Binder mutations and their predicted effects on a glutaredoxin complex

The target was glutaredoxin from Actinomycetota.

Target sequence: MAESEGGEAVFYWRPGCPFCHVLDAGLRRAGVEVTRVDIWADPRAAAEVRSITGGDETVPTVVVGGSAMVNPSTSQVVAAVREHAPHLLRATEETSGGDRGGSRSWLARLLGG

Starting minibinder sequence: SNYALKEAVRAMKEAMEEGISLAAVEKLRKAADKIKDKEFASLVRDAAQALKNGDYEEFDLIYDYLKRVVEANN

Predicted starting complex, target first:
Amino acid sequence: MAESEGGEAVFYWRPGCPFCHVLDAGLRRAGVEVTRVDIWADPRAAAEVRSITGGDETVPTVVVGGSAMVNPSTSQVVAAVREHAPHLLRATEETSGGDRGGSRSWLARLLGG
Amino acid sequence: SNYALKEAVRAMKEAMEEGISLAAVEKLRKAADKIKDKEFASLVRDAAQALKNGDYEEFDLIYDYLKRVVEANN
């Protein structure tokens, strides 16, 4: 069995998917590098998701190093990346800090307070 | 009508402003029970679980999204 994608992360999504929006935002905040694949634009990707789910095209679906997760949280994906492909977490967090307005101020109060 | 979703988003904001508690978790679960849209109800339940697990980043991500949905419908 060839291990073809060790150390890679693929995020299957579709337009109009609420859970996909939440996960995408989370992965961007966490600095996780993923290959984003729109299953409505790529029939082969849709077929791959059906293979993973046992027949449904449920998204978001994330594959990290051969491990598949259907509708995972950001924390679950980060944990899988840390275990199977930790180099994907090496994005610089300093540049992502530019989104520090809005809702993240409550986190600062919680942690600092 | 999205009245139940608006109430859920308000409950999430209150948890952020007034402090995290098991009562806040239960309030969110009850709010989710009133939401007819299954995906939004499931997201609110996920937010409640995130609070219970101490996953405040996940809670914040769900809140930001649902707040935008509520604002777009007004």

All structures and binding effects described here were computed rather than measured, so each is a prediction.

1. With E57L+E58N, predicted affinity for the target fell sharply. On binder helix 4, Glu57 had formed salt bridges with target Arg29 and Arg104 and rested against target Leu107, while binder Glu58 had touched target Ser73. The mutant could not be placed reliably on the target. Removing negative charge near the arginines may have hurt, but the two mutations were not separated. The starting sequence remained the working design.

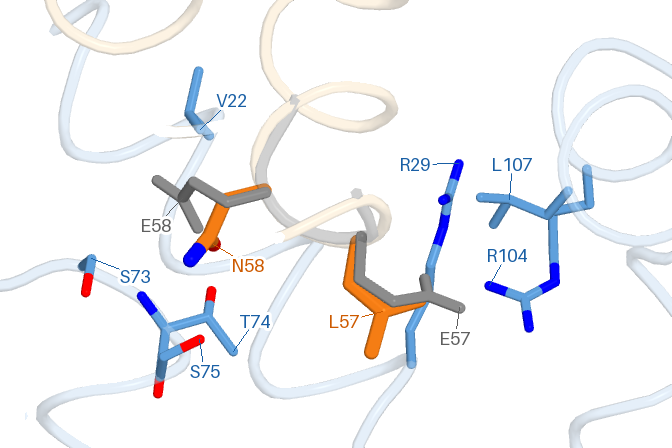
E57L+E58N near target Arg29, Ser73 and Arg104, with old side chains in gray, new ones in orange and target residues in blue. These views use one predicted model apiece and draw its polar contacts as dashes; the text follows the consensus of the predictions, so the two can differ.

2. Versus the working design, I20V+F40S was probably the weaker binder. The binder's loop residue Ile20 had lain against target Leu110, and its Phe40, on helix 3, against target Pro18. No dependable pose emerged. Both replacements were smaller and serine was polar, so a loss of hydrophobic coverage was a plausible cause.

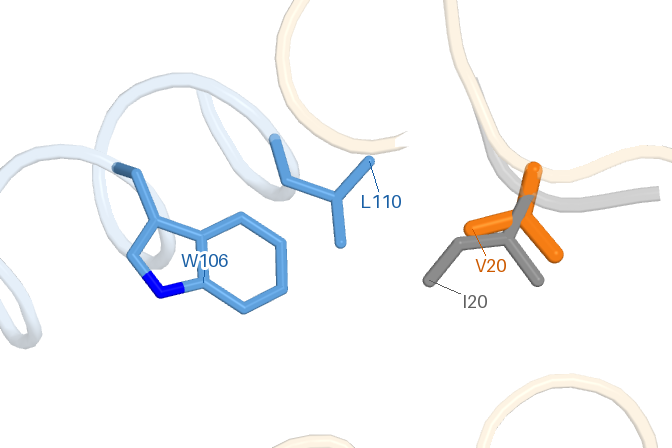
I20V beside target Trp106 and Leu110.

3. The short version for M16W+L43M+D60M+D64W: likely much worse binding. Binder Met16, on helix 1, had touched target Ser103 and Trp106, and binder Leu43, on helix 3, had covered target Pro18, Phe19 and Val22. On binder helix 4, Asp60 and Asp64 had both paired with target Arg29. The new arrangement was uncertain, but lost salt bridges and crowding by tryptophan could each have contributed.

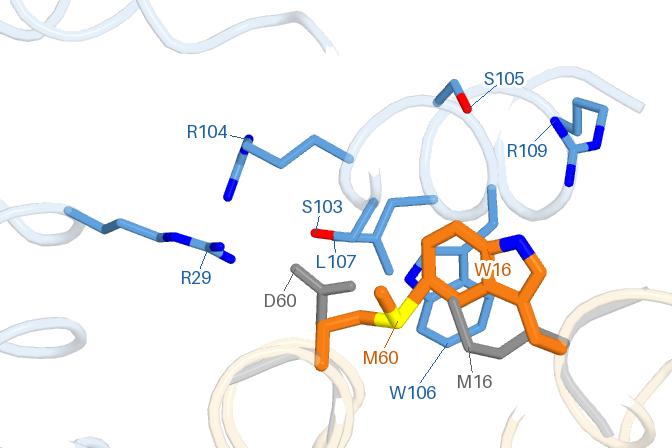
D60M+M16W with target Arg29, Ser103 and Trp106.

4. With E58Q+D60E, the modelled binder appeared to hold the target far less tightly. Binder Glu58 had met target Ser73, while binder Asp60 had supplemented its salt bridge with hydrogen bonds to target Ser103 and Trp106. Glutamate kept the charge but added a methylene, perhaps misaligning this network. There was no trustworthy pose against which to check that idea.

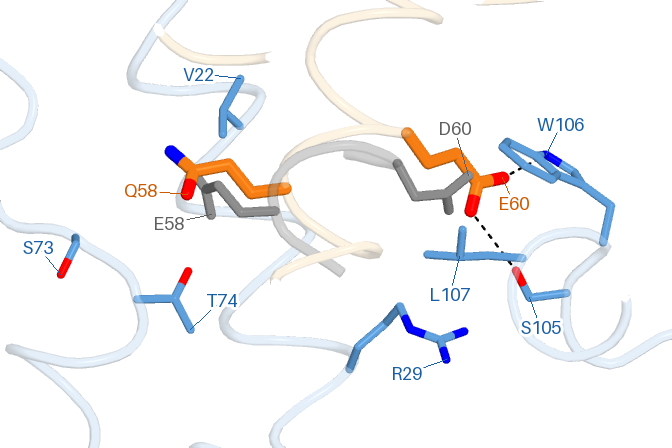
E58Q+D60E among target Arg29, Ser73 and Trp106.

5. For L43F+D60E, the computed result was a large loss of binding relative to the working design, and the mutant's position was unresolved. Phenylalanine may have been too bulky where binder Leu43 had met target Pro18, Phe19 and Val22. However, D60E was present again and could have accounted for the loss itself.

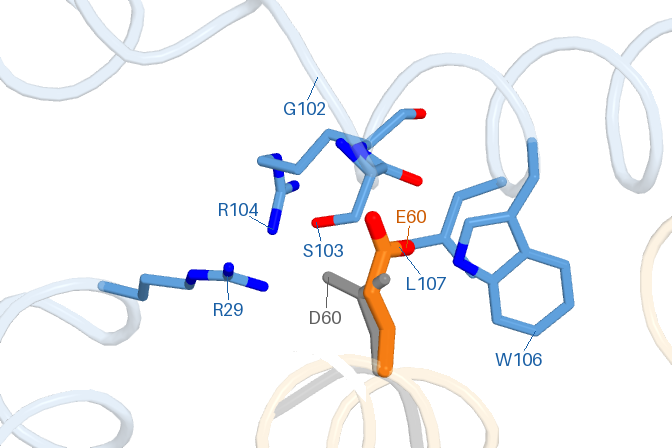
D60E near target Arg29, Ser103 and Trp106.

6. In the case of M16L+E39K, affinity was expected to drop steeply. Binder Met16 had leaned on target Trp106, and Glu39, on binder helix 3, on target Pro18. One mutation introduced a branched side chain and the other reversed a charge. Without a reliable model of the complex, the contacts did not reveal which mattered.

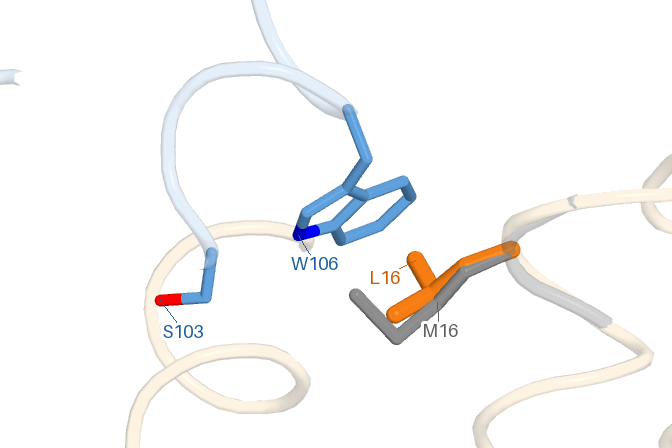
M16L next to target Ser103 and Trp106.

7. Compared with the working design, I62M+Y65L was probably a far weaker binder. On binder helix 4, Ile62 had only grazed target Val22, whereas Tyr65 had spread across target Pro18, His21 and Val22. The new contacts could not be assigned, but leucine may have been a poor substitute for that broad aromatic face.

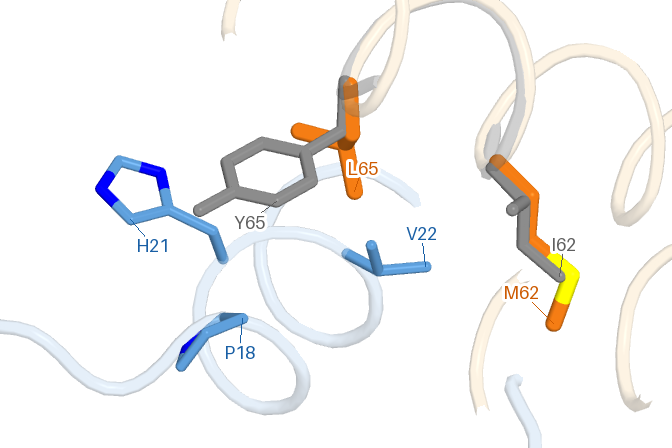
I62M+Y65L with target Pro18, His21 and Val22.

8. In brief, L43T+F59Y likely bound much worse. Threonine put a short, polar side chain where binder Leu43 had covered the target's hydrophobic Pro18, Phe19 and Val22. Tyrosine added a hydroxyl to binder Phe59, on helix 4, which had touched target Trp106. Burying unpaired hydroxyls is costly, a possible explanation for a mutant that yielded no convincing pose.

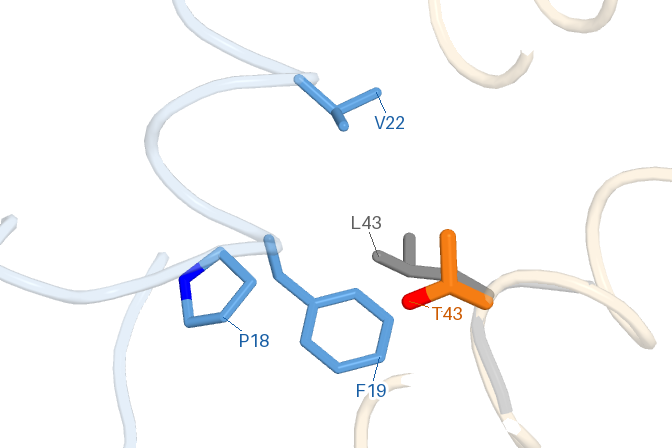
L43T beside target Pro18, Phe19 and Val22.

9. With D60E+D64E, the binder was predicted to attach far less tightly. Both binder aspartates had formed salt bridges with target Arg29 and hydrogen bonds with target Ser103. The mutant's placement was uncertain, but since charge was preserved, side-chain length probably mattered in this network. The starting sequence was still the working design.

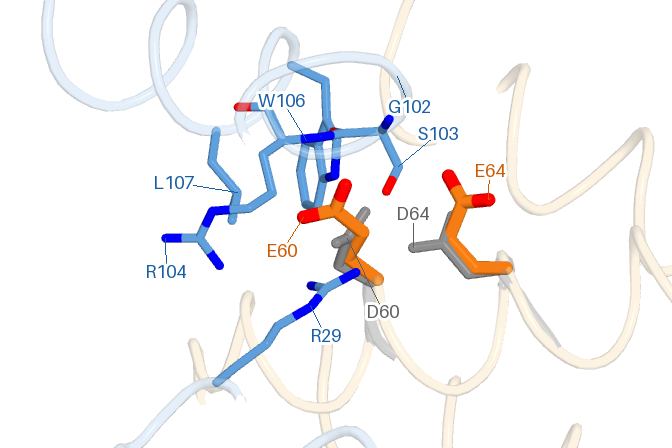
D60E+D64E near target Arg29, Ser103 and Trp106.

10. For M16D+E57L, the computed result was a large gain in binding, and this mutant became the working design. Binder Asp16 kept no lasting contact where methionine had touched target Ser103 and Trp106. Binder Leu57 gave up the glutamate's salt bridges and settled against target Thr74 and Trp106, whose methyl group and indole ring suit a nonpolar partner. Binder Tyr56, Phe59 and Asp60 lost their packing against target Leu110, Trp106 and Leu107, respectively. Since E57L had also appeared in mutant 1, it did not guarantee a gain, and the accompanying mutation evidently mattered.

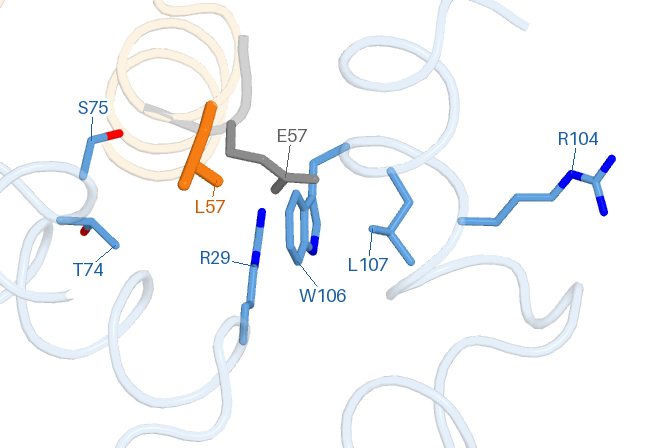
E57L among target Arg29, Thr74, Arg104 and Trp106.

11. Following D16M+N53D, predicted affinity decreased greatly. Neither binder Asp16 nor Asn53, on its helix 3, had held a persistent target contact, and the mutant could not be positioned with confidence. The contacts therefore left this loss unexplained.

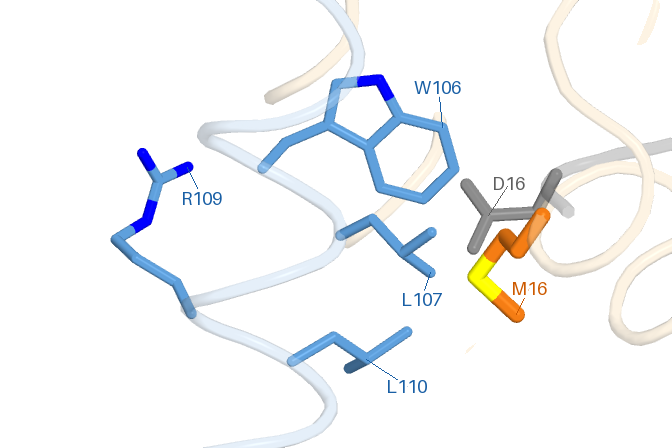
D16M with target Trp106, Leu107, Arg109 and Leu110.

12. Versus the working design, A11I+D46N was probably the stronger binder, and both mutations were carried forward. Binder position 11, on helix 1, had no regular target contact before or after, and position 46, on helix 3, merely brushed target Phe19 in both forms. Binder Leu57 exchanged target Trp106 for Arg29, while binder Leu61 and Asp64 lost their packing and salt bridge, respectively, with that arginine. These changes offered no clear reason for the gain.

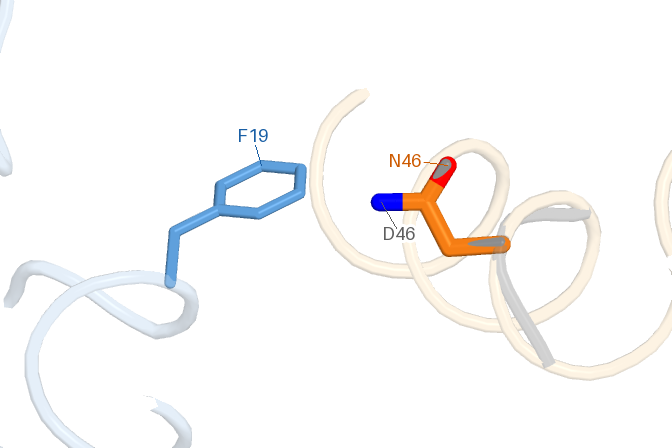
D46N beside target Phe19.

13. The short version for E58D+I62L: likely worse binding. Binder Glu58 had touched target Ser73 and hydrogen-bonded to the target's Thr74 backbone. In a shifted pose, binder Asp58 hydrogen-bonded along target Ser73, Thr74 and Ser75, and binder Leu62 pressed more fully on target Val22. Binder Asp64 regained its salt bridge, but binder Leu43 lost target Val22, and binder Lys67 approached the like-charged target Arg104. Such costs may have outweighed the added bonds, and the mutant was not kept.

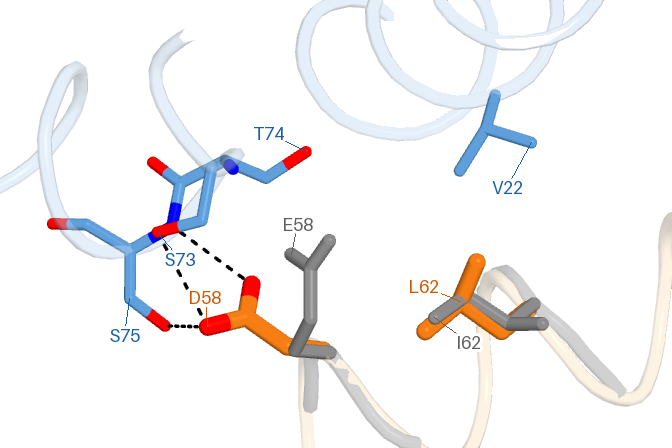
E58D+I62L with target Val22, Ser73, Thr74 and Ser75.

14. With I20Y+L43V+N46A+E58Q, the modelled binder appeared to bind more tightly, and it became the working design. Binder Ala46 nestled against target Phe19, which asparagine had only skimmed, while binder Val43 kept target Pro18 and Phe19 but released Val22. Binder Gln58 stayed on target Ser73 without the backbone hydrogen bond, and binder position 20 remained outside the interface. Contacts from binder Glu39 to target Phe19 and from binder Leu57 to target Arg29 disappeared. Small nonpolar side chains may have let helix 3 fit more closely around target Phe19, although no mutation was tested alone.

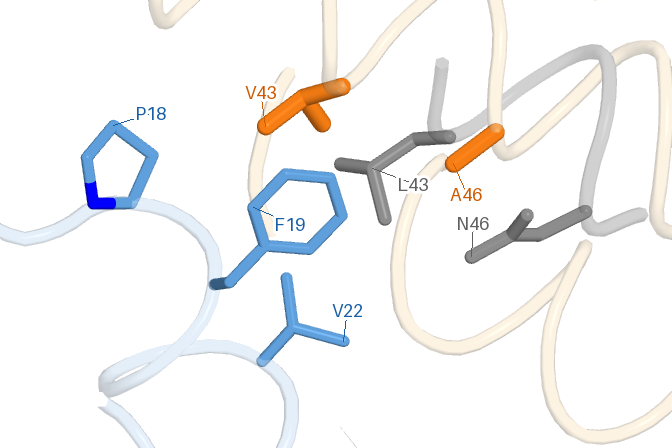
L43V+N46A near target Pro18, Phe19 and Val22.

15. For D16M+D55S, the computed result was a loss of binding, so the working design stood. Binder position 16 lacked a stable contact either way, and serine removed the faint contact between the binder's loop residue Asp55 and target Ser73 and Ser75. The binder moved: its Asp60 gained a salt bridge with target Arg109, but its Leu57 and Gln58 left target Thr74 and Ser73, which may explain the decline.

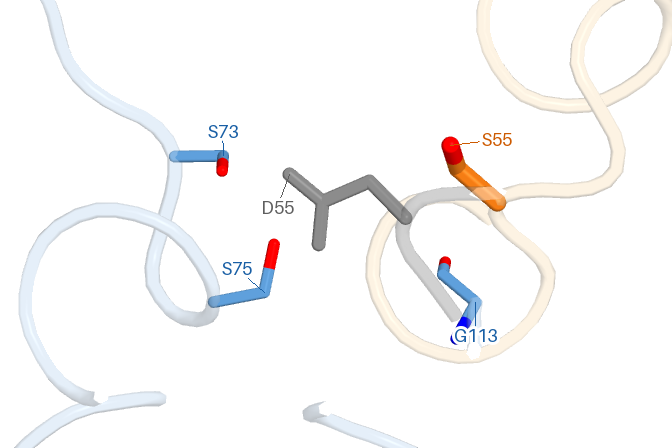
D55S beside target Ser73 and Ser75.

16. In the case of L57I+Y65F, affinity was expected to stay about the same, and the working design was retained. Binder Phe65 covered target Pro18, His21 and Val22 as tyrosine had, suggesting that the ring mattered more than the hydroxyl. Binder Leu57, by now modelled against target Thr74 and Trp106 again, gave way to an isoleucine against target Trp106 and Leu110. As the pose adjusted, binder Gln58 and Leu61 picked up target Thr74, possibly compensating.

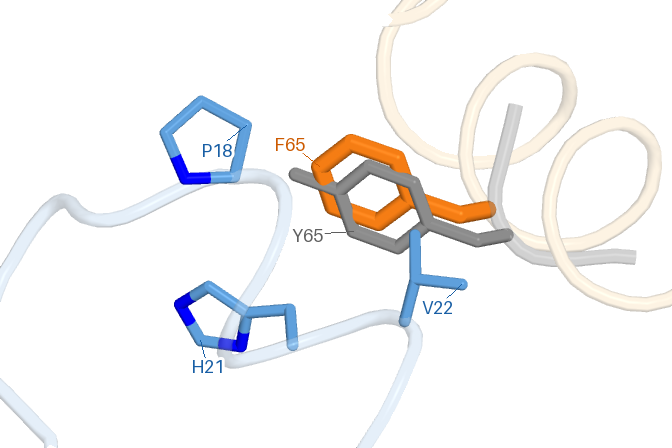
Y65F with target Pro18, His21 and Val22.

17. Against the working design, Q58S+D64S was probably a much weaker binder. Binder Ser58 scarcely reached target Ser73, on which glutamine had rested, and binder Ser64 lost the aspartate's marginal contact with target Arg29. The pose changed, and binder Asp60 formed a salt bridge with that arginine. The serines may have been too short, though these modest changes did not fully explain so large a loss.

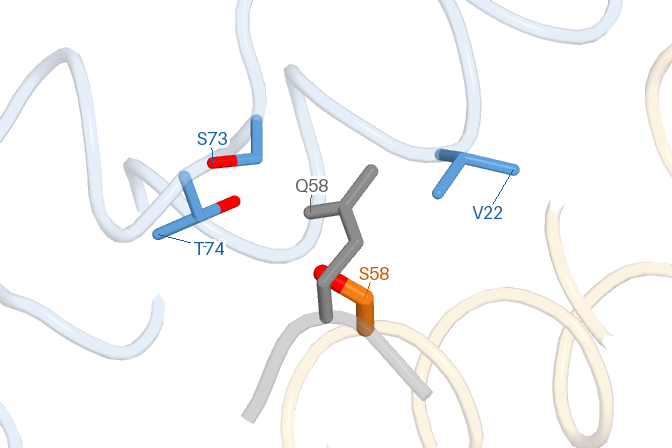
Q58S near target Val22, Ser73 and Thr74.

The best design overall was mutant 14, which carried A11I+M16D+I20Y+L43V+D46A+E57L+E58Q relative to the start. It was predicted to bind far better than the starting design, with a confidently modelled interface.

Final sequence: SNYALKEAVRIMKEADEEGYSLAAVEKLRKAADKIKDKEFASVVRAAAQALKNGDYLQFDLIYDYLKRVVEANN

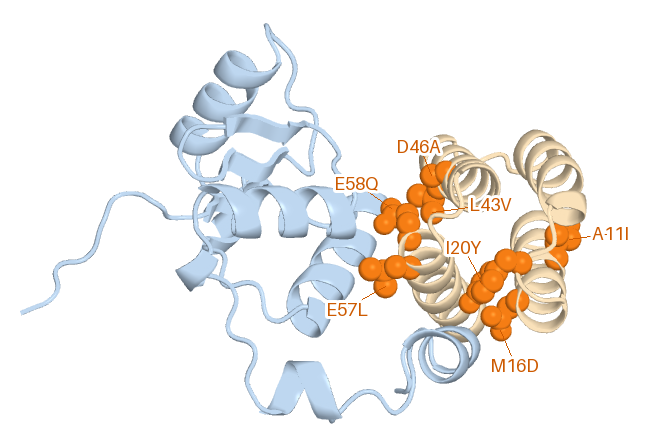
The whole final complex, with the target in pale blue, the binder in pale orange and side chains that differ from the start as orange spheres.

The predictions favored a binder that covered target Pro18, Phe19, His21 and Val22 with largely nonpolar side chains. On binder helix 3, this meant Phe40 against target Pro18 and the compact Ser42, Val43 and Ala46 around target Phe19, with binder Glu39 supplying a salt bridge to target Arg14. On binder helix 4, it meant an aromatic ring at position 65, Ile62 against target Val22, and Leu61 over target Ala25 and Gly26. That helix also did best with leucine or isoleucine at 57, near target Trp106, and a long polar side chain at 58, against target Ser73.

The predictions disfavored combinations that shortened binder position 58, removed the ring at 40 or 65, lengthened or replaced Asp60, replaced Asp64, reversed the charge at 39, or put methionine, phenylalanine or threonine at 43. They also favored keeping binder Asp16 despite its lack of a lasting contact, since both mutants restoring methionine fared worse. Every mutant combined several mutations, so each of these single-position preferences remained an inference.